User: Which surface of the SRPBCC domain-containing protein from the Terrabacteria group does this 68-residue minibinder cover?

Target sequence: MPDILHELTIAADTDAVYEALVTPEGLAQWWTQDVQATPQTGGAVVLGFRRRSFTIEAEVECLDPGHMVAWICTGGHPEWVGTRISFMISRTPDRTQVNLSHTGWASADGMLPRCSFDWARYLLSLKSYLETGEGRPHRA

Starting binder: GLVRMTPEDRAIYRRLIRRARRAVRRHPGNPEPRYFLKFLQGLFRAGEYDPDELAALFELAEHLEALP

Here is the predicted structure of the unmutated complex.
Amino acid sequence: MPDILHELTIAADTDAVYEALVTPEGLAQWWTQDVQATPQTGGAVVLGFRRRSFTIEAEVECLDPGHMVAWICTGGHPEWVGTRISFMISRTPDRTQVNLSHTGWASADGMLPRCSFDWARYLLSLKSYLETGEGRPHRA
Amino acid sequence: GLVRMTPEDRAIYRRLIRRARRAVRRHPGNPEPRYFLKFLQGLFRAGEYDPDELAALFELAEHLEALP
């Protein structure tokens, strides 16, 4: 089964990375300005794009402050429903490493290559936000 | 919106494809260069692209080249 796997290093504390991933204020800085997020198990995460002509809808599966964020996709694109998104956050001697996994895809032939590029684009936006104060979120 | 690739655009995308192929060779166990290559090849075959994504395509290519 194909999985999307990204890794990057960020010059920021693990707590800052965690907060950027779980709070609506943080998500709005790097991913999209149209966001609802409830940071608790079972909480909704809804990300809107292009005046909500496209959405990502998920539920928080697991939160480990400073270490892990995991979501289960529940709506939006049909190929996403049932897939799992996880961010593993770990400290290296001088930086923070983030490992993104988006697992449970049925095929690499549909949306997966586009989704992998979009992940890379927005993870680099997250890095820019945390390192410089300026992300590149989608603007509705 | 999507625009049709000019010959100049196709030259840019051919170079991006070559860069992605090199990343695949350097990192054979990492699926991300292969996904990026597949995405670029899809755009090239379609002959259309979103100009607003071009800077992000270059940034991803640079990121993949910088992997240890």
């Amino acid at each position: 089964m194909p999985d999307i796997l990204h890794e990057l290093t960020i010059a920021a504390d693990t707590d800052a990375v965690y907060e950027a991933l779980v709070t609506p204020e943080g998500l709005a800085q790097w991913w999209t300005q149209d966001v609802q997020a409830t940071p608790q198990t079972g909480g909704a995460v809804v990300l809107g794009f292009r005046r909500r002509s496209f959405t990502i809808e998920a539920e928080v599966e697991c939160l480990d402050p400073g270490h892990m964020v995991a979501w289960i996709c529940t709506g939006g694109h049909p190929e996403w429903v049932g897939t799992r998104i996880s961010f593993m956050i770990s400290r290296t001697p001088d930086r923070t490493q983030v490992n993104l996994s988006h697992t449970g895809w049925a095929s690499a032939d549909g949306m997966l290559p586009r989704c992998s590029f979009d992940w890379a684009r927005y993870l680099l936006s997250l890095k820019s936000y945390l390192e410089t104060g300026e992300g590149r979120p989608h603007r509705a | 919106g999507l625009v049709r690739m000019t010959p100049e655009d196709r030259a840019i995308y051919r170079r991006l494809i070559r860069r992605a192929r090199r990343a695949v060779r350097r990192h054979p166990g990492n699926p991300e260069p292969r996904y990026f290559l597949k995405f670029l090849q899809g755009l090239f075959r379609a002959g259309e692209y979103d100009p607003d994504e071009l800077a992000a395509l270059f940034e991803l290519a640079e990121h993949l080249e910088a992997l240890p």

Model: It covers a helical stretch of the target, from L112 to L124, and a neighboring strand around L5 and H6. The binder's second helix brings P31, E32, Y35, K38 and F39 to this surface, and its third brings E53, A56, L57, E59, L60 and H63. All structures and outcomes here are computed, and none is an experimental measurement. Each design is built on and compared with the baseline, the best design so far.

User: What happens with the binder mutations E53->N and E59->D?

Model: The predicted effect is strongly negative. In the baseline, binder E53 forms a salt bridge with target R114, and E59 with target R136. Shorter side chains may fail to reach these arginines, but the design cannot be placed reliably, so its contacts are unknown.

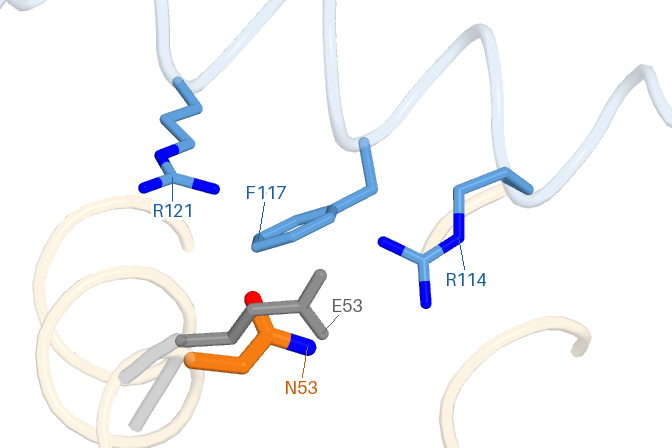
Binder E53->N laid onto the baseline pose near target R114, F117 and R121, with the old side chain gray, the new one orange and target residues blue. Throughout, dashed lines are the polar contacts of just the one model drawn; the text goes by what most predictions agree on, which may be fewer bonds.

User: How about P31->Y with E53->K?

Model: This design is far inferior by the score, and its placement is uncertain. Binder P31 originally rests on target L5. Lysine at 53 would bring a positive charge toward target R114, a plausible source of repulsion, though the tyrosine may contribute too.

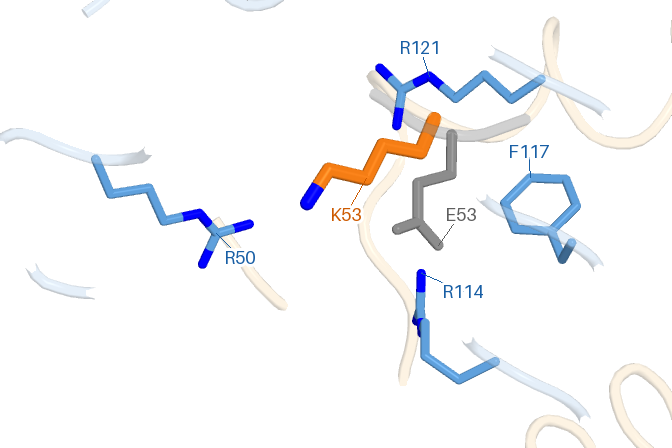
Binder E53->K laid onto the baseline pose near target R50, R114, F117 and R121.

User: What do Y35->V and F39->L do?

Model: They have a large negative predicted effect. Binder Y35 hydrogen-bonds to the target's D3 backbone and touches I4, L112 and S116, while F39 lies against target P113, R114 and F117. No dependable pose emerges with the smaller side chains, which probably cannot cover what the rings do.

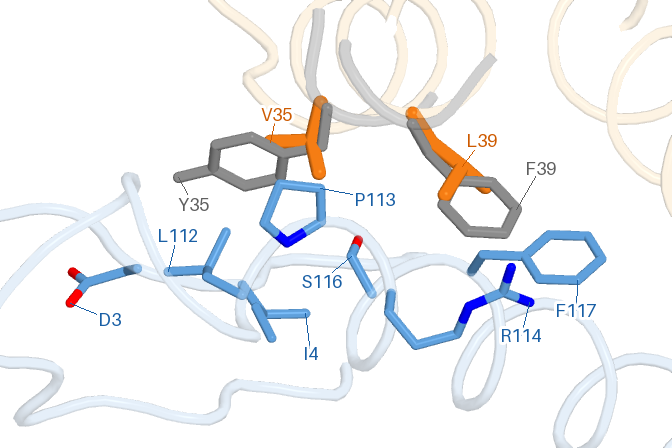
Binder Y35->V and F39->L with target D3, I4, L112, P113, R114, S116 and F117.

User: And L57->M alone?

Model: It is superior by the score and becomes the baseline. Both leucine and methionine contact target F117, so the contacts do not explain the gain. The flexible, unbranched methionine may fit the ring more comfortably.

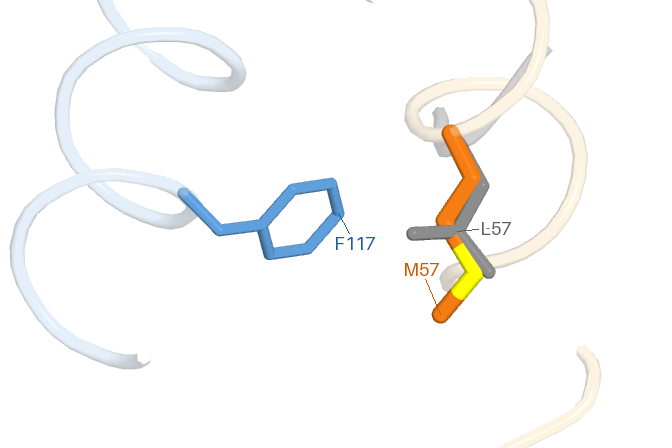
Binder L57->M beside target F117.

User: What follows from E53->Q with M57->S?

Model: The predicted effect is sharply negative. Both new residues still touch target F117, but the salt bridges that binder E53 makes to target R114 and R121 in this baseline disappear. Serine also offers less nonpolar surface, so either mutation could be costly.

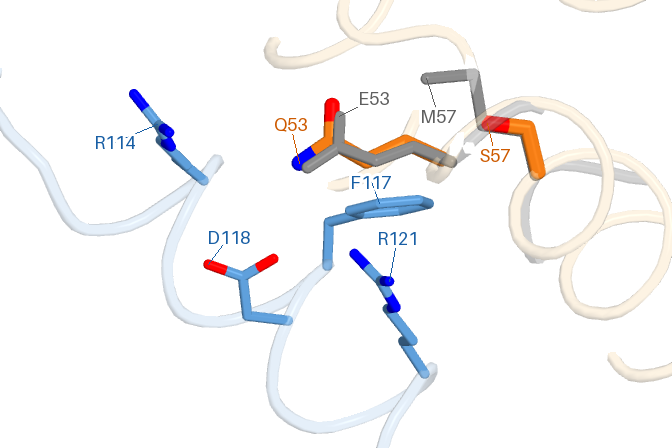
Binder E53->Q and M57->S with target R114, F117, D118 and R121.

User: Suppose E53->Q comes with F39->V instead?

Model: That design is also far inferior by the score. Glutamine makes a hydrogen bond to target R114 in place of the salt bridges. Valine reaches target P113 but loses R114 and F117. Added hydrogen bonds from binder E32 apparently do not compensate.

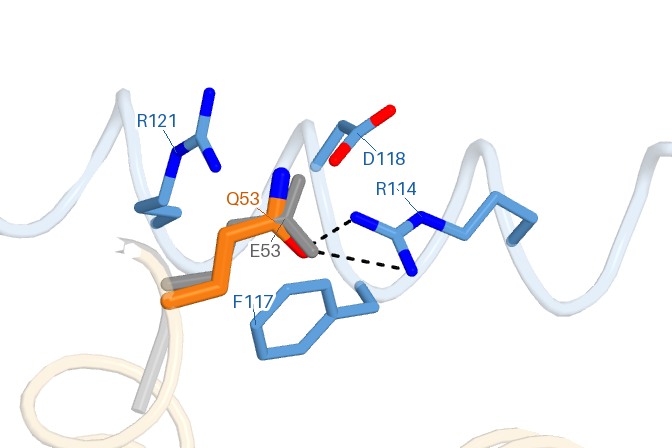
Binder E53->Q with target R114, F117, D118 and R121.

User: How do K38->H and E53->T fare?

Model: Their predicted effect is strongly negative. Histidine stays against target P113 but gives up lysine's salt bridge to target D109 and hydrogen bond to the A108 backbone. Threonine touches target F117 without pairing with the arginines. The costs cannot be separated here.

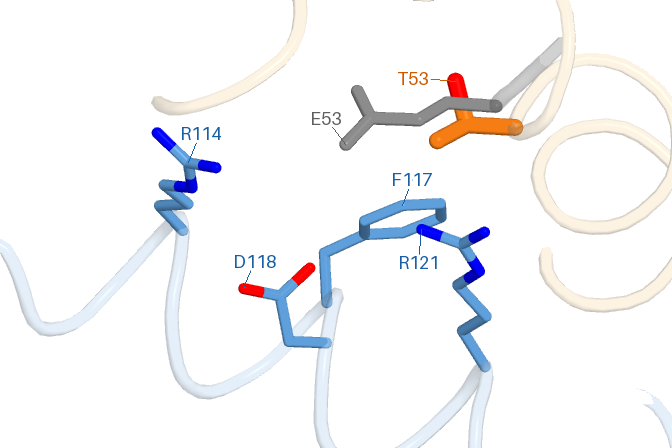
Binder E53->T with target R114, F117, D118 and R121.

User: What about F39->V with A56->T?

Model: The result is inferior by the score. Valine loses target F117, while threonine keeps alanine's contacts with target F117 and R121. Elsewhere, binder E32 parts from target H6 and binder E59 from target R136, so the penalty may be spread across the interface.

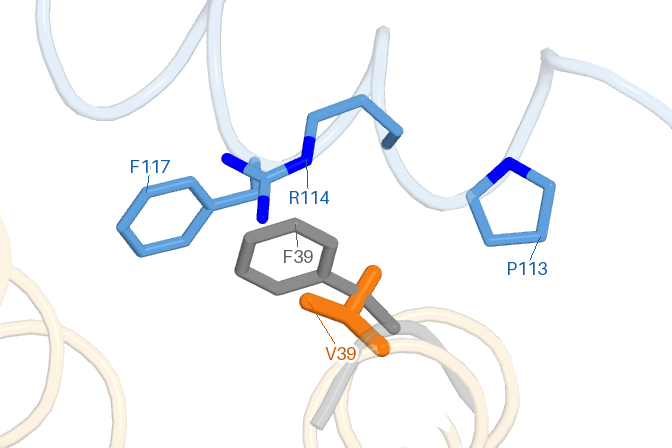
Binder F39->V with target P113, R114 and F117.

User: And Y35->W together with E59->V?

Model: The predicted effect is large and negative, with no trustworthy pose. Valine cannot reproduce the salt bridge to target R136, and tryptophan may not fit tyrosine's place beside target D3 and L112. Both explanations are inferences from the baseline.

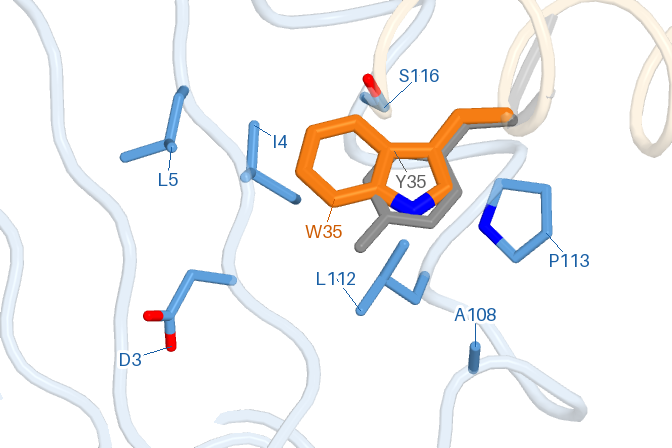
Binder Y35->W laid onto the baseline pose near target D3, I4, L112 and S116.

User: What does E53->M do by itself?

Model: Its predicted effect is negative. Methionine lies against target R114 and F117 but forms no salt bridges. This single mutation suggests that glutamate's charge is worth more than packing alone, even with the target's acidic D118 nearby.

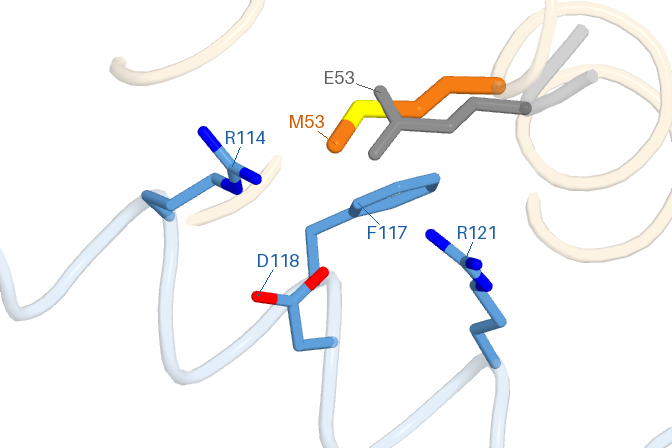
Binder E53->M with target R114, F117, D118 and R121.

User: And F39->S by itself?

Model: By the score it is far inferior, and the binder has no reliable placement. Small, polar serine replaces the ring that covers target P113, R114 and F117, which points to that packing as an anchor.

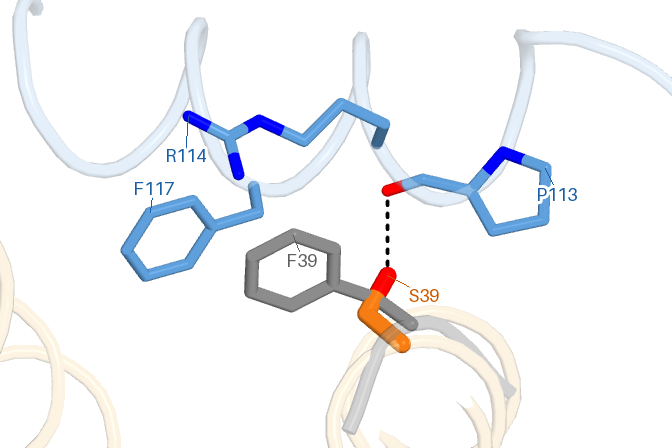
Binder F39->S with target P113, R114 and F117.

User: What comes of E32->V and K38->I?

Model: The predicted effect is positive, and both join M57 in the baseline. Valine still touches target H6, and isoleucine target P113, although the hydrogen bonds to target H6 and A108 and the salt bridge to D109 are gone. Binder Y35 loses its hydrogen bond to target D3 but gains P113, and binder H63 meets target L124. Nonpolar packing may outweigh the lost polar contacts, but neither mutation can take sole credit.

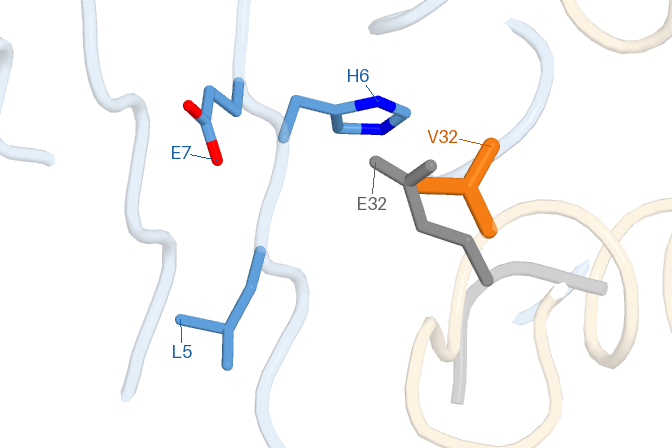
Binder E32->V with target L5, H6 and E7.

User: How does E53->Q with E59->Q compare?

Model: It is far inferior by the score, with no dependable pose. Glutamine keeps roughly the size of glutamate but removes its charge, suggesting that attraction to target R114, R136 or both matters.

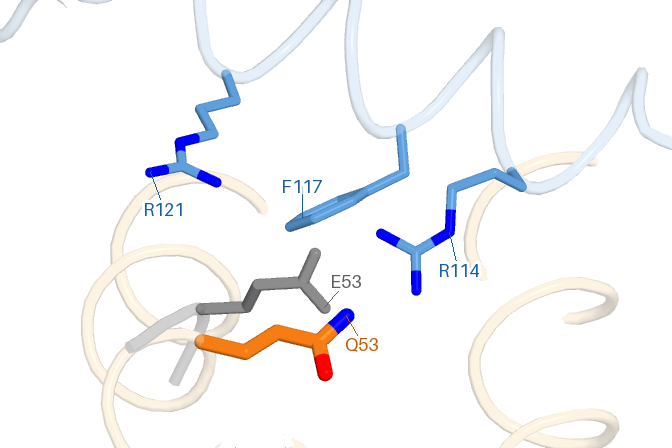
Binder E53->Q laid onto the baseline pose near target R114, F117 and R121.

User: What about F39->W and L60->V?

Model: Together they have a negative predicted effect. Tryptophan keeps phenylalanine's partners, and valine touches target F117 and R121 in addition to leucine's A120. Binder E53 slips off target F117, but the contacts offer no clear explanation.

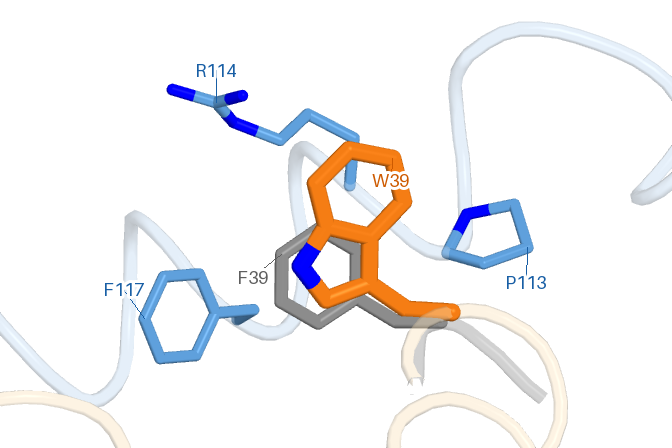
Binder F39->W with target P113, R114 and F117.

User: And V32->M with F36->K?

Model: The predicted effect is strongly negative, and the new contacts cannot be assigned. In the baseline, binder V32 touches target H6 and binder F36 rests on target F117. Putting a charge against that ring is a likely cost, although methionine could share the blame.

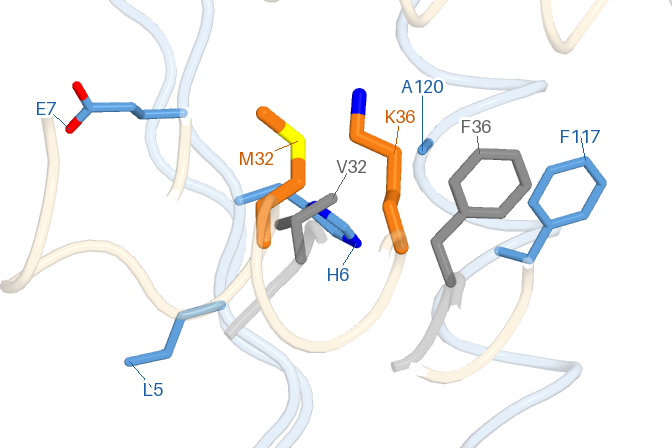
Binder V32->M and F36->K with target L5, H6, E7, F117 and A120.

User: What does L60->V do alone?

Model: It is about level by the score, so the baseline keeps leucine. Valine again contacts target F117, A120 and R121, while binder E53 loses F117. This suggests that tryptophan at 39 causes the penalty in the earlier pairing.

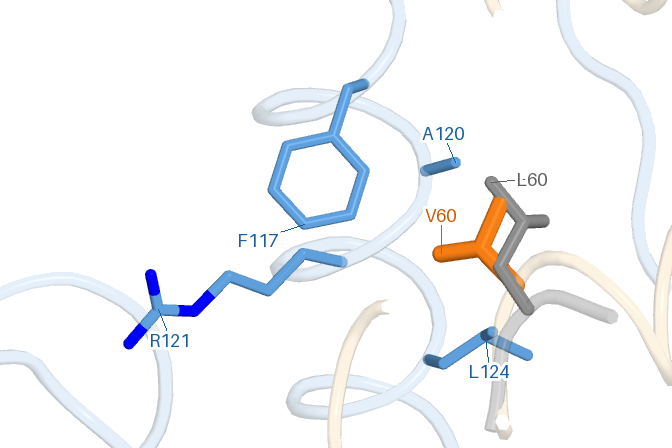
Binder L60->V with target F117, A120, R121 and L124.

User: How about V32->A with L60->I?

Model: This design is superior by the score and becomes the baseline. Alanine only grazes target L5 and H6, while isoleucine spans target F117, A120 and R121. Along the target strand, binder H63 gains a hydrogen bond to the E7 backbone and contact with L8, and binder L67 reaches E7. Since valine at 60 has the same partners without a gain, the benefit may come from isoleucine's extra bulk or from alanine letting the binder settle against the strand.

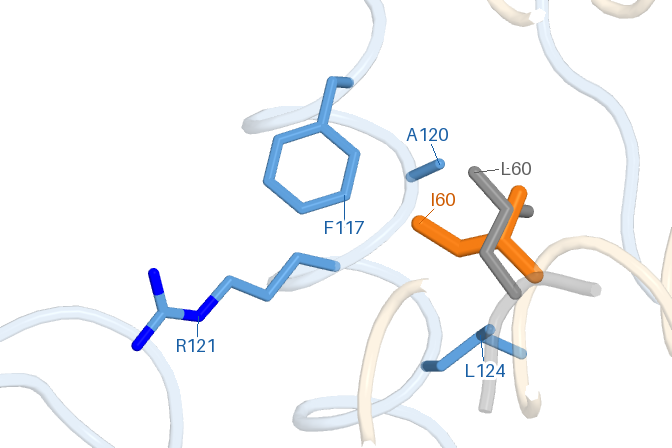
Binder L60->I with target F117, A120, R121 and L124.

User: What happens with E59->R?

Model: The predicted effect is strongly negative. Arginine pairs with target D64, leaving glutamate's partners L124 and R136. The binder shifts, and its E53 loses the salt bridge to target R121. The reversed charge appears to pull the interface out of alignment.

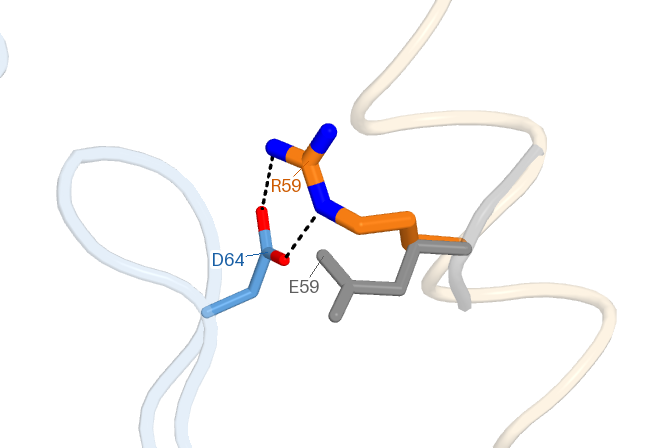
Binder E59->R near target D64, with the old binder laid onto the new pose.

User: Which design is best overall?

Model: The one carrying E32->A, K38->I, L57->M and L60->I relative to the start. It is far superior to the starting design by the score, and its interface is predicted with confidence.

Its sequence: GLVRMTPEDRAIYRRLIRRARRAVRRHPGNPAPRYFLIFLQGLFRAGEYDPDELAAMFEIAEHLEALP

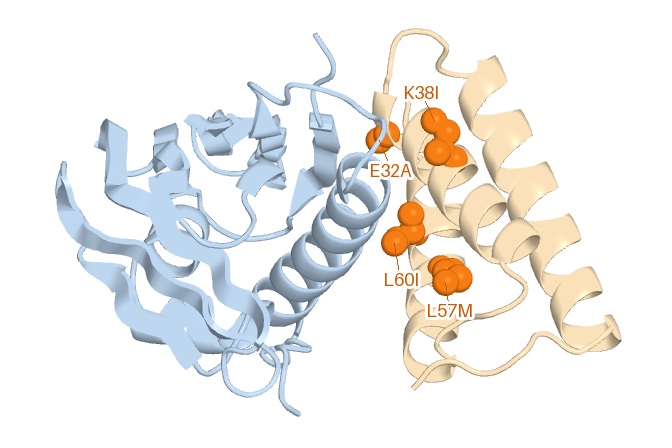
The whole final complex, with the target pale blue, the binder pale orange and side chains that differ from the start as orange spheres.

User: What does this target want from a binder?

Model: The predictions favor nonpolar packing around target F117, flanked by acidic side chains facing the target's arginines. On the binder, that means phenylalanine at 39 and probably 36, methionine at 57, and glutamates at 53, for target R114 and R121, and at 59, for target R136. Binder Y35 and H63 extend the interface toward target L112 and L8, respectively.

They also favor a small nonpolar residue at binder position 32 and isoleucines at 38 and 60, though that evidence comes from paired mutations. They disfavor neutralizing or reversing the glutamates, shrinking or enlarging F39, and probably placing a charge at 36.